The binder covers a patch of short helical stretches and loops on 5-carboxymethyl-2-hydroxymuconate isomerase from an Armatimonadota bacterium, where prolines and a leucine lie among polar and charged side chains. The binder is a helical miniprotein of 66 residues. All structures and binding outcomes here come from computation, and none has been measured.

Target sequence, possibly one domain of the enzyme: MPHVVLEVTDNLPEAAEVGPLLAELAKAIGGIESVDPKAVKVYANVRQHWAMGQGASPGFCHLTICVLSGRPLELRRQMADRLYSVLRSHFSRSLASGLASSTLEVREMDAQTYRKG

Starting binder: GPSSEEEERVLREALLREAARILKKYPPDSQAAYQIRAMMRALRKGKADAAFGRRYLDFVLRKYPQ

Backbone model:
């Protein structure tokens, strides 16, 4: 049941090609142990309204990986590492140039309140 | 090859001159100026090519019109 959410500022040229990135992220998370590929959802918000703190890069890209609670930390680290590599590869030109920064977080969802159909 | 590298250099230099002209039209502490300077720095360091820098500059002009 992973939900993978990309947040990206619209000043990054690579944001024009999010479709291939989303497909690659879906493939990457779907290949990890205990993930049902048919339950994977990956989507993006290309933000039109944002501001950066003083001294920050002028843009950002951020992934949130939401998974049901109960997976061991080692597996959650594997998710983070694999998807972070995909994220950084896609935005590599903005990252190398200093025009963007990248972050990622794995968040656990409460199984008692999660519903699926 | 060598002519492709020379063409790229010419394009980067032209973009830097255009960016410098545009930069003067924004308040120095504006978001537009901040982003244009970041792009110019990337071009000067050879960390961005002209096509990449062009897309970035065009974005800034659309987002922060005069």
């Amino acid at each position: 049941m992973p939900h993978v959410v990309l947040e990206v500022t619209d000043n990054l040229p690579e944001a024009a090609e999010v479709g291939p990135l989303l497909a690659e992220l879906a493939k990457a998370i779907g290949g990890i142990e205990s993930v049902d590929p048919k339950a994977v959802k990956v989507y993006a918000n290309v933000r039109q309204h944002w501001a950066m703190g003083q001294g920050a890069s002028p843009g950002f890209c951020h992934l949130t990986i939401c998974v049901l609670s109960g997976r061991p930390l080692e597996l959650r680290r594997q998710m983070a590492d694999r998807l972070y590599s995909v994220l950084r590869s896609h935005f590599s030109r903005s990252l190398a140039s200093g025009l963007a920064s990248s972050t990622l977080e794995v968040r656990e969802m409460d199984a008692q309140t999660y519903r699926k159909g | 090859g060598p002519s492709s590298e020379e063409e790229e250099r010419v394009l980067r230099e032209a973009l830097l001159r255009e960016a410098a002209r545009i930069l003067k039209k924004y308040p120095p502490d504006s978001q537009a100026a901040y982003q244009i300077r970041a792009m110019m720095r990337a071009l000067r360091k050879g960390k961005a090519d002209a096509a990449f820098g062009r897309r970035y500059l065009d974005f800034v002009l659309r987002k922060y019109p005069q």

The binder faces the target mainly with its second and third helices. Each candidate carries one mutation in the binder and is compared with the running best, initially the starting design.

## Candidate 1: F52→N

F52, in helix 3, rests against target P13, E14, R93 and S94. With asparagine here, the design is expected to be a weaker binder. No reliable bound arrangement emerges, so its contacts are unknown. A small polar amide probably cannot replace the ring's broad packing surface.

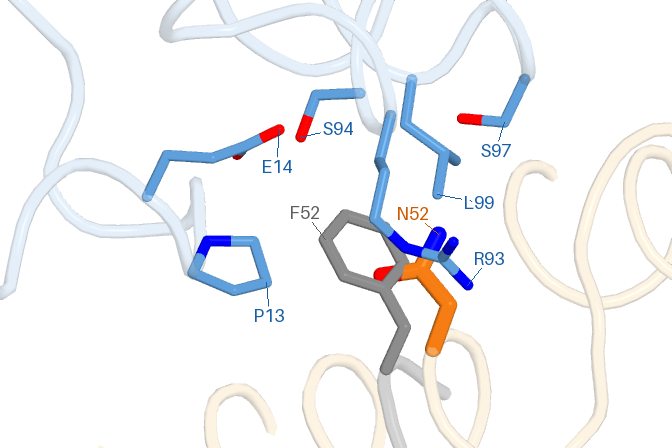
F52→N near target P13, E14, R93 and S94, with the old side chain in gray, the new one in orange and target residues in blue. Only one of the repeated predictions is pictured each time, with dashes for its possible hydrogen bonds; a bond that most other predictions lack is treated as absent in the text.

## Candidate 2: M39→L

M39, in helix 2, only grazes target L99. The calculation strongly favors leucine, and this candidate becomes the running best. The contact with L99 stays marginal and does not explain the gain. Leucine, being less flexible, may steady the binder's own packing.

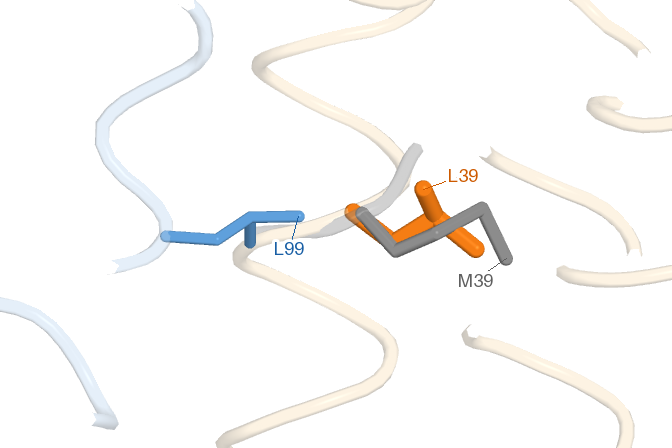
M39→L beside target L99.

## Candidate 3: I22→V

I22 lies in helix 1 and has no persistent contact with the target. The valine variant is expected to be a stronger binder and is carried forward. Valine also stays clear of the target, so any benefit is presumably indirect, perhaps through how the helices fit together.

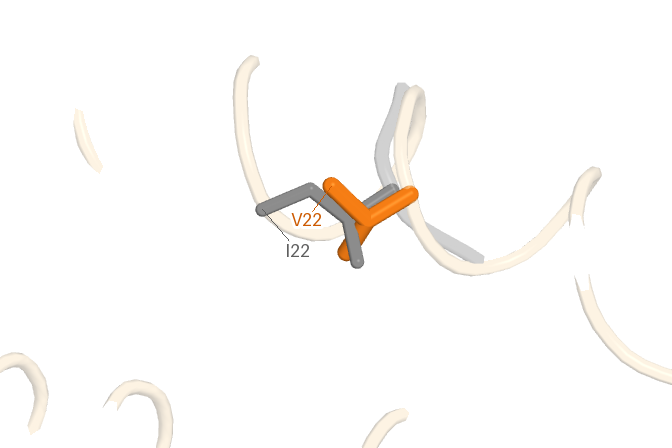
I22→V, with no target residue close enough to draw.

## Candidate 4: Q35→M

Q35, in helix 2, forms a hydrogen bond with target N11. Methionine is strongly disfavored by the calculation, and glutamine stays. M35 lies against N11 without the hydrogen bond, a loss that probably matters in this version of the interface.

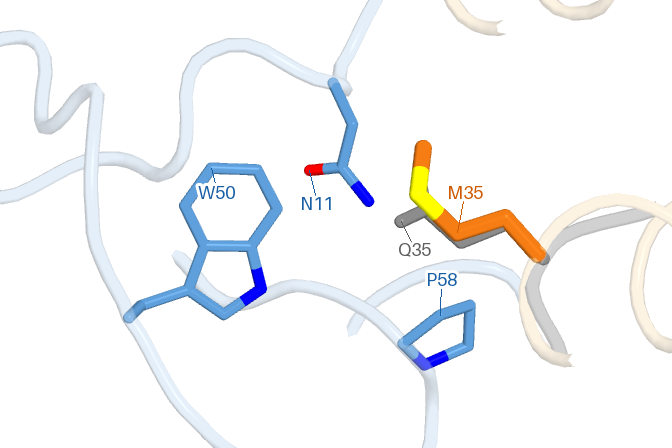
Q35→M near target N11, W50 and P58.

## Candidate 5: L11→N

The binder's L11, in helix 1, makes no lasting target contact. Predicted binding is about the same with asparagine, and the mutation is not kept. The new side chain does not engage the target either.

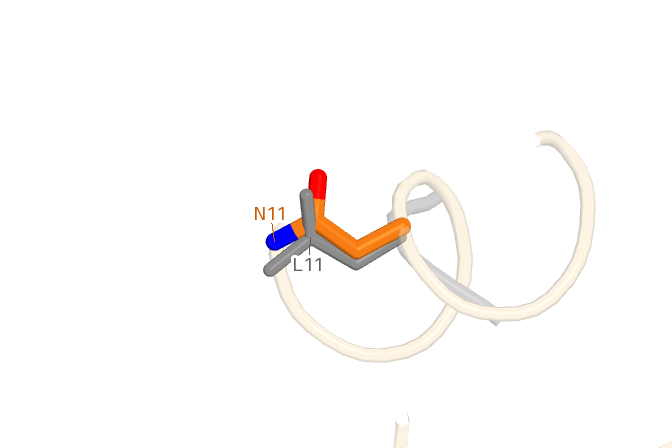
L11→N in the binder, with no target residue near enough to show.

## Candidate 6: A42→I

A42, in helix 2, sits against target S97. Isoleucine is expected to give a much weaker binder and is dropped. It touches target L99 instead, and the surrounding contacts shift. Binder Q31 now reaches target A51 and the M52 backbone, and binder Q35 meets target W50 but loses its hydrogen bond to N11. Target R93 loses both its salt bridge with binder D49 and its contact with binder F52. The bulkier side chain probably pushes the binder out of position.

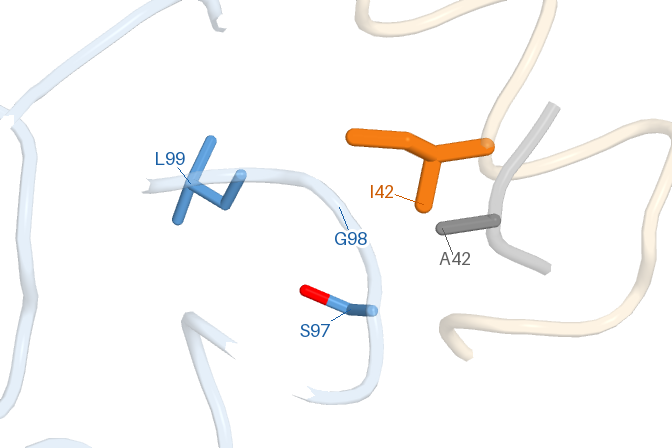
A42→I beside target S97, G98 and L99.

## Candidate 7: K63→R

K63, in helix 3, forms a salt bridge with target D10 and a hydrogen bond to the backbone of target Q48. The calculation disfavors arginine, so lysine remains. R63 keeps both interactions and adds packing against Q48, which leaves the decline unexplained. Its larger charged group may fit less comfortably.

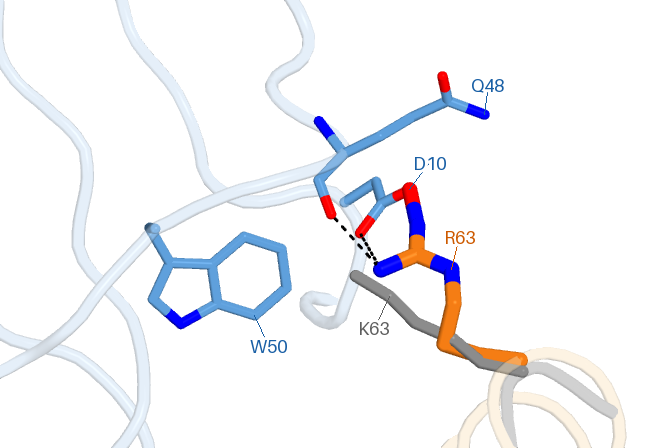
K63→R near target D10, Q48 and W50.

## Candidate 8: A51→M

A51, in helix 3, has no regular partner on the target. Methionine is neither favored nor disfavored, and the running best stands. M51 finds no partner either. Elsewhere, binder F52 gains contact with target L99 and binder K63 packs against target D10, without evident benefit.

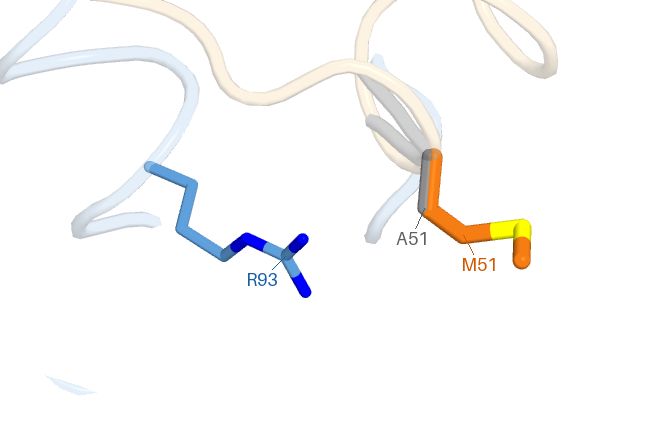
A51→M with target R93.

## Candidate 9: F59→N

F59, in helix 3, lies against target D10 and N11. The asparagine variant is expected to bind about as well and is not adopted. N59 touches target N11 and forms a hydrogen bond to its backbone, while binder Q35 and K63 add packing against target W50 and D10, respectively. These gains may offset the loss of the ring.

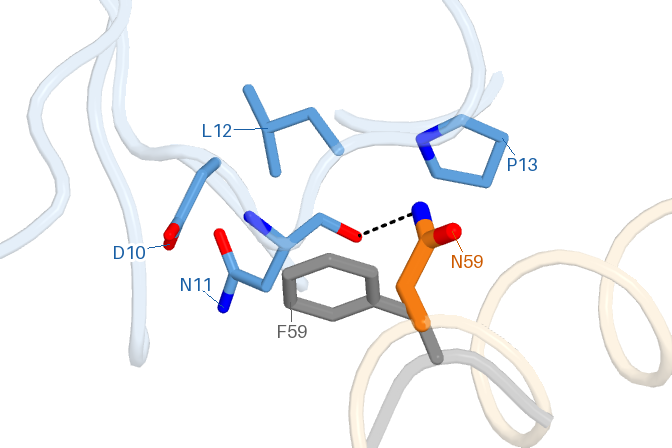
F59→N beside target D10, N11, L12 and P13.

## Candidate 10: Y56→L

Y56, in helix 3, contacts target N11, P13 and L99. A much weaker binder is expected with leucine, so tyrosine is retained. L56 still meets N11 and L99 but no longer reaches P13. Aromatic rings pack well against proline, and the shorter side chain probably leaves a gap.

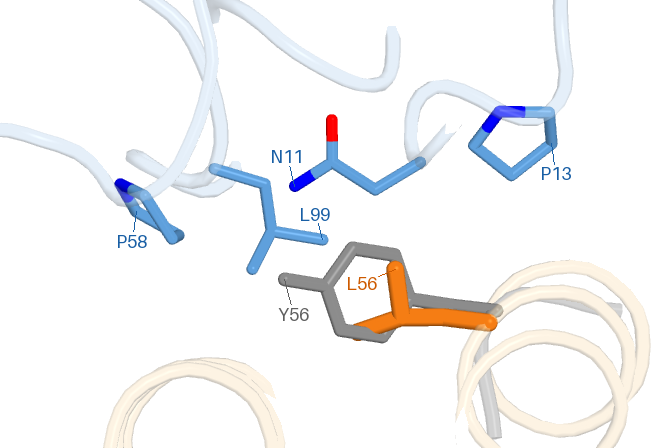
Y56→L among target N11, P13, P58 and L99.

## Candidate 11: A38→I

A38, in helix 2, is in contact with target P58. The calculation disfavors isoleucine by a wide margin, and alanine stays. I38 touches target P58, G98 and L99, while binder Q35 picks up P58 and binder F52 picks up L99. Despite these added contacts, the branched side chain is probably too bulky where the helix approaches the target closely.

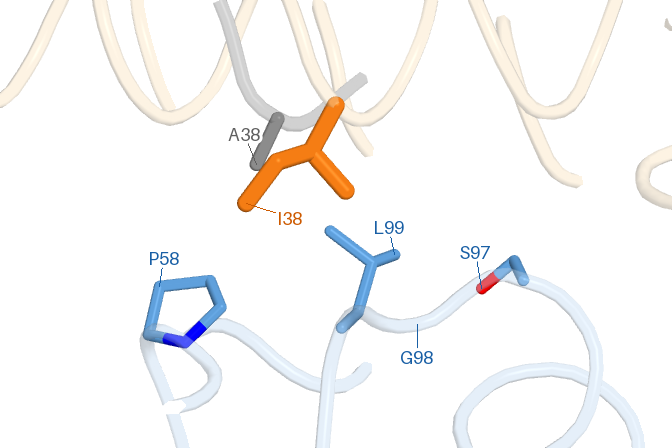
A38→I near target P58, S97, G98 and L99.

## Candidate 12: F59→I

The binder still has F59 against target D10 and N11. Isoleucine is favored by the calculation and enters the running best. I59 keeps the contact with N11 and trades D10 for P13. Nonpolar packing against this proline, which neither phenylalanine nor asparagine provides, is a plausible source of the gain.

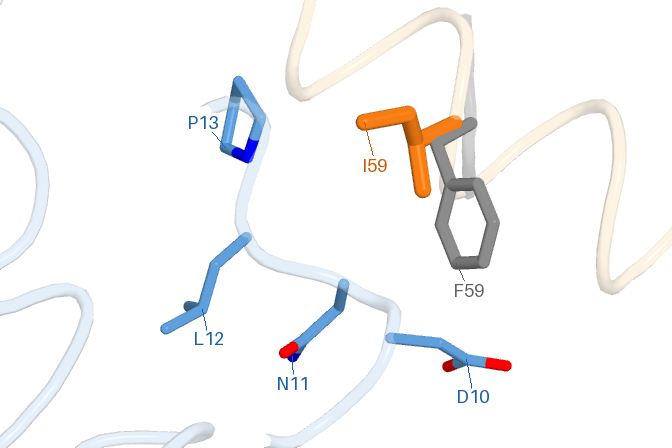
F59→I beside target D10, N11, L12 and P13.

## Candidate 13: Q35→M

This mutation returns with I59 in place, where Q35 both packs against target N11 and forms a hydrogen bond with it. Predicted binding is essentially unchanged, and glutamine is kept. M35 touches target N11 and W50, and binder Y56 gains a hydrogen bond to N11. That substitute bond may explain why methionine is tolerated here but costly in candidate 4, whose only sequence difference is at position 59.

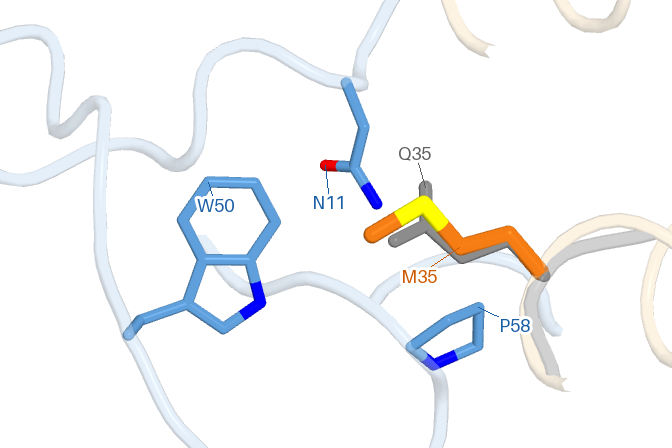
Q35→M in the I59 binder, near target N11, W50 and P58.

## Candidate 14: R41→E

R41, in helix 2, has no stable contact with the target. The calculation is indifferent to the charge reversal, which is not carried forward. E41 likewise has no target partner, probably the reason its charge matters little.

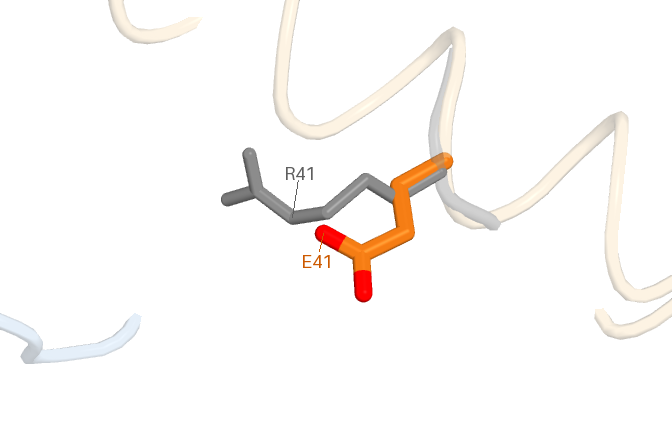
R41→E, with no target residue within drawing range.

## Candidate 15: R55→Q

R55, in helix 3, packs against target P13, forms a hydrogen bond to its backbone and makes a salt bridge with target E17. It also lies near the positive charge of target R93. Glutamine leaves expected binding about level, so arginine remains. Q55 keeps only the P13 packing, and relief from repulsion may balance the lost polar interactions.

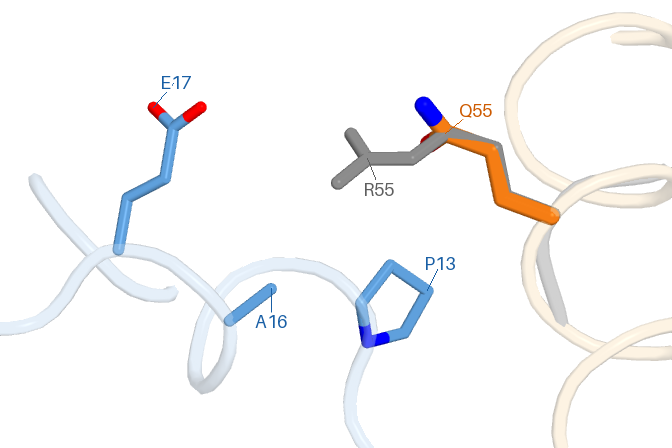
R55→Q near target P13, A16 and E17.

## Candidate 16: L11→N

Binder L11, still without a steady target contact, is replaced again, now alongside I59. The calculation shows no real preference, and leucine stays. As before, the asparagine makes no lasting contact, consistent with a position outside the interface.

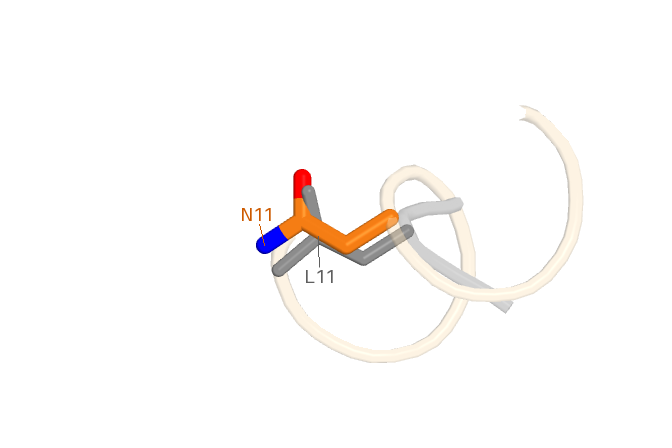
L11→N in the I59 binder, with no target residue close enough to appear.

## Candidate 17: D58→N

D58 belongs to helix 3 but does not consistently touch the target. Removing its charge is expected to make little difference to binding, and the running best is unchanged. N58 also forms no persistent interaction with the target.

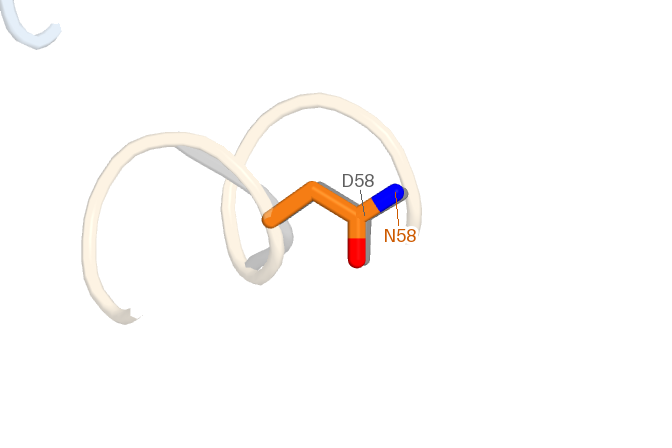
D58→N, with no target residue near enough to draw.

## Candidate 18: F52→Y

F52 still rests on target P13, E14, R93 and S94. Tyrosine fares about equally in the calculation and is not adopted. Y52 retains P13, R93 and S94, exchanges E14 for L99 and adds a hydrogen bond to S94. Together with the asparagine result, this suggests that the ring matters more than an added polar group.

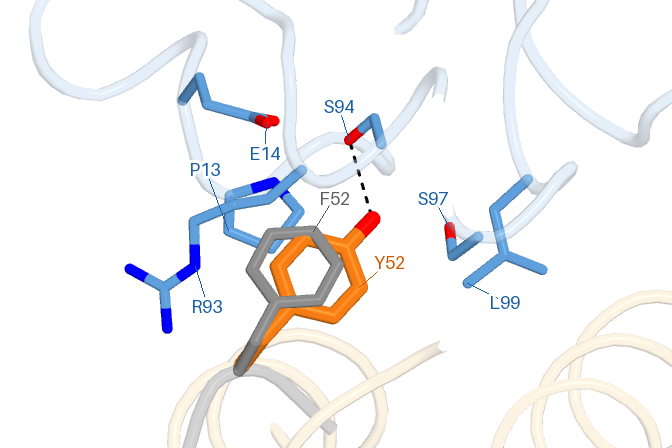
F52→Y among target P13, E14, R93, S94 and L99.

## The final design

The best design overall is candidate 12, which carries I22→V + M39→L + F59→I. It is expected to be a much stronger binder than the starting design, and its interface is predicted with confidence.

Final binder: GPSSEEEERVLREALLREAARVLKKYPPDSQAAYQIRALMRALRKGKADAAFGRRYLDIVLRKYPQ

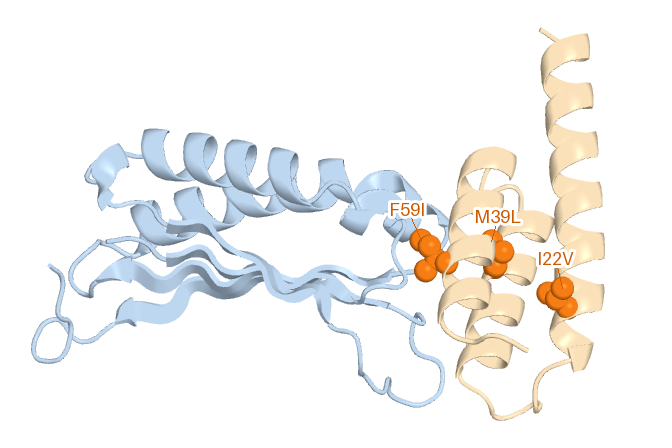
The final complex, with the target in pale blue, the binder in pale orange and the side chains that differ from the start as orange spheres.

## What this target wants from a binder

The predictions favor nonpolar packing from helix 3 around target P13: an aromatic ring at binder position 52, tyrosine at 56 and isoleucine at 59. Along helix 2, they favor alanine at 38 and 42, against target P58 and S97. Leucine at 39 and valine at 22 are also preferred, although direct contacts do not explain why.

Among the polar contacts, the predictions favor lysine over arginine at binder position 63, facing target D10 and Q48. Target N11 appears to need a hydrogen-bond partner, which binder Q35 supplies in both sequence backgrounds tested. Binder Y34 bonds to the target A56 backbone and binder D49 pairs with target R93, but neither is tested by mutation. The substitutions tried at binder positions 11, 41, 51, 55 and 58 have little predicted effect.

The calculations argue against losing the ring at 52 or 56 and against placing a bulky branched side chain at 38 or 42, even when it adds contacts.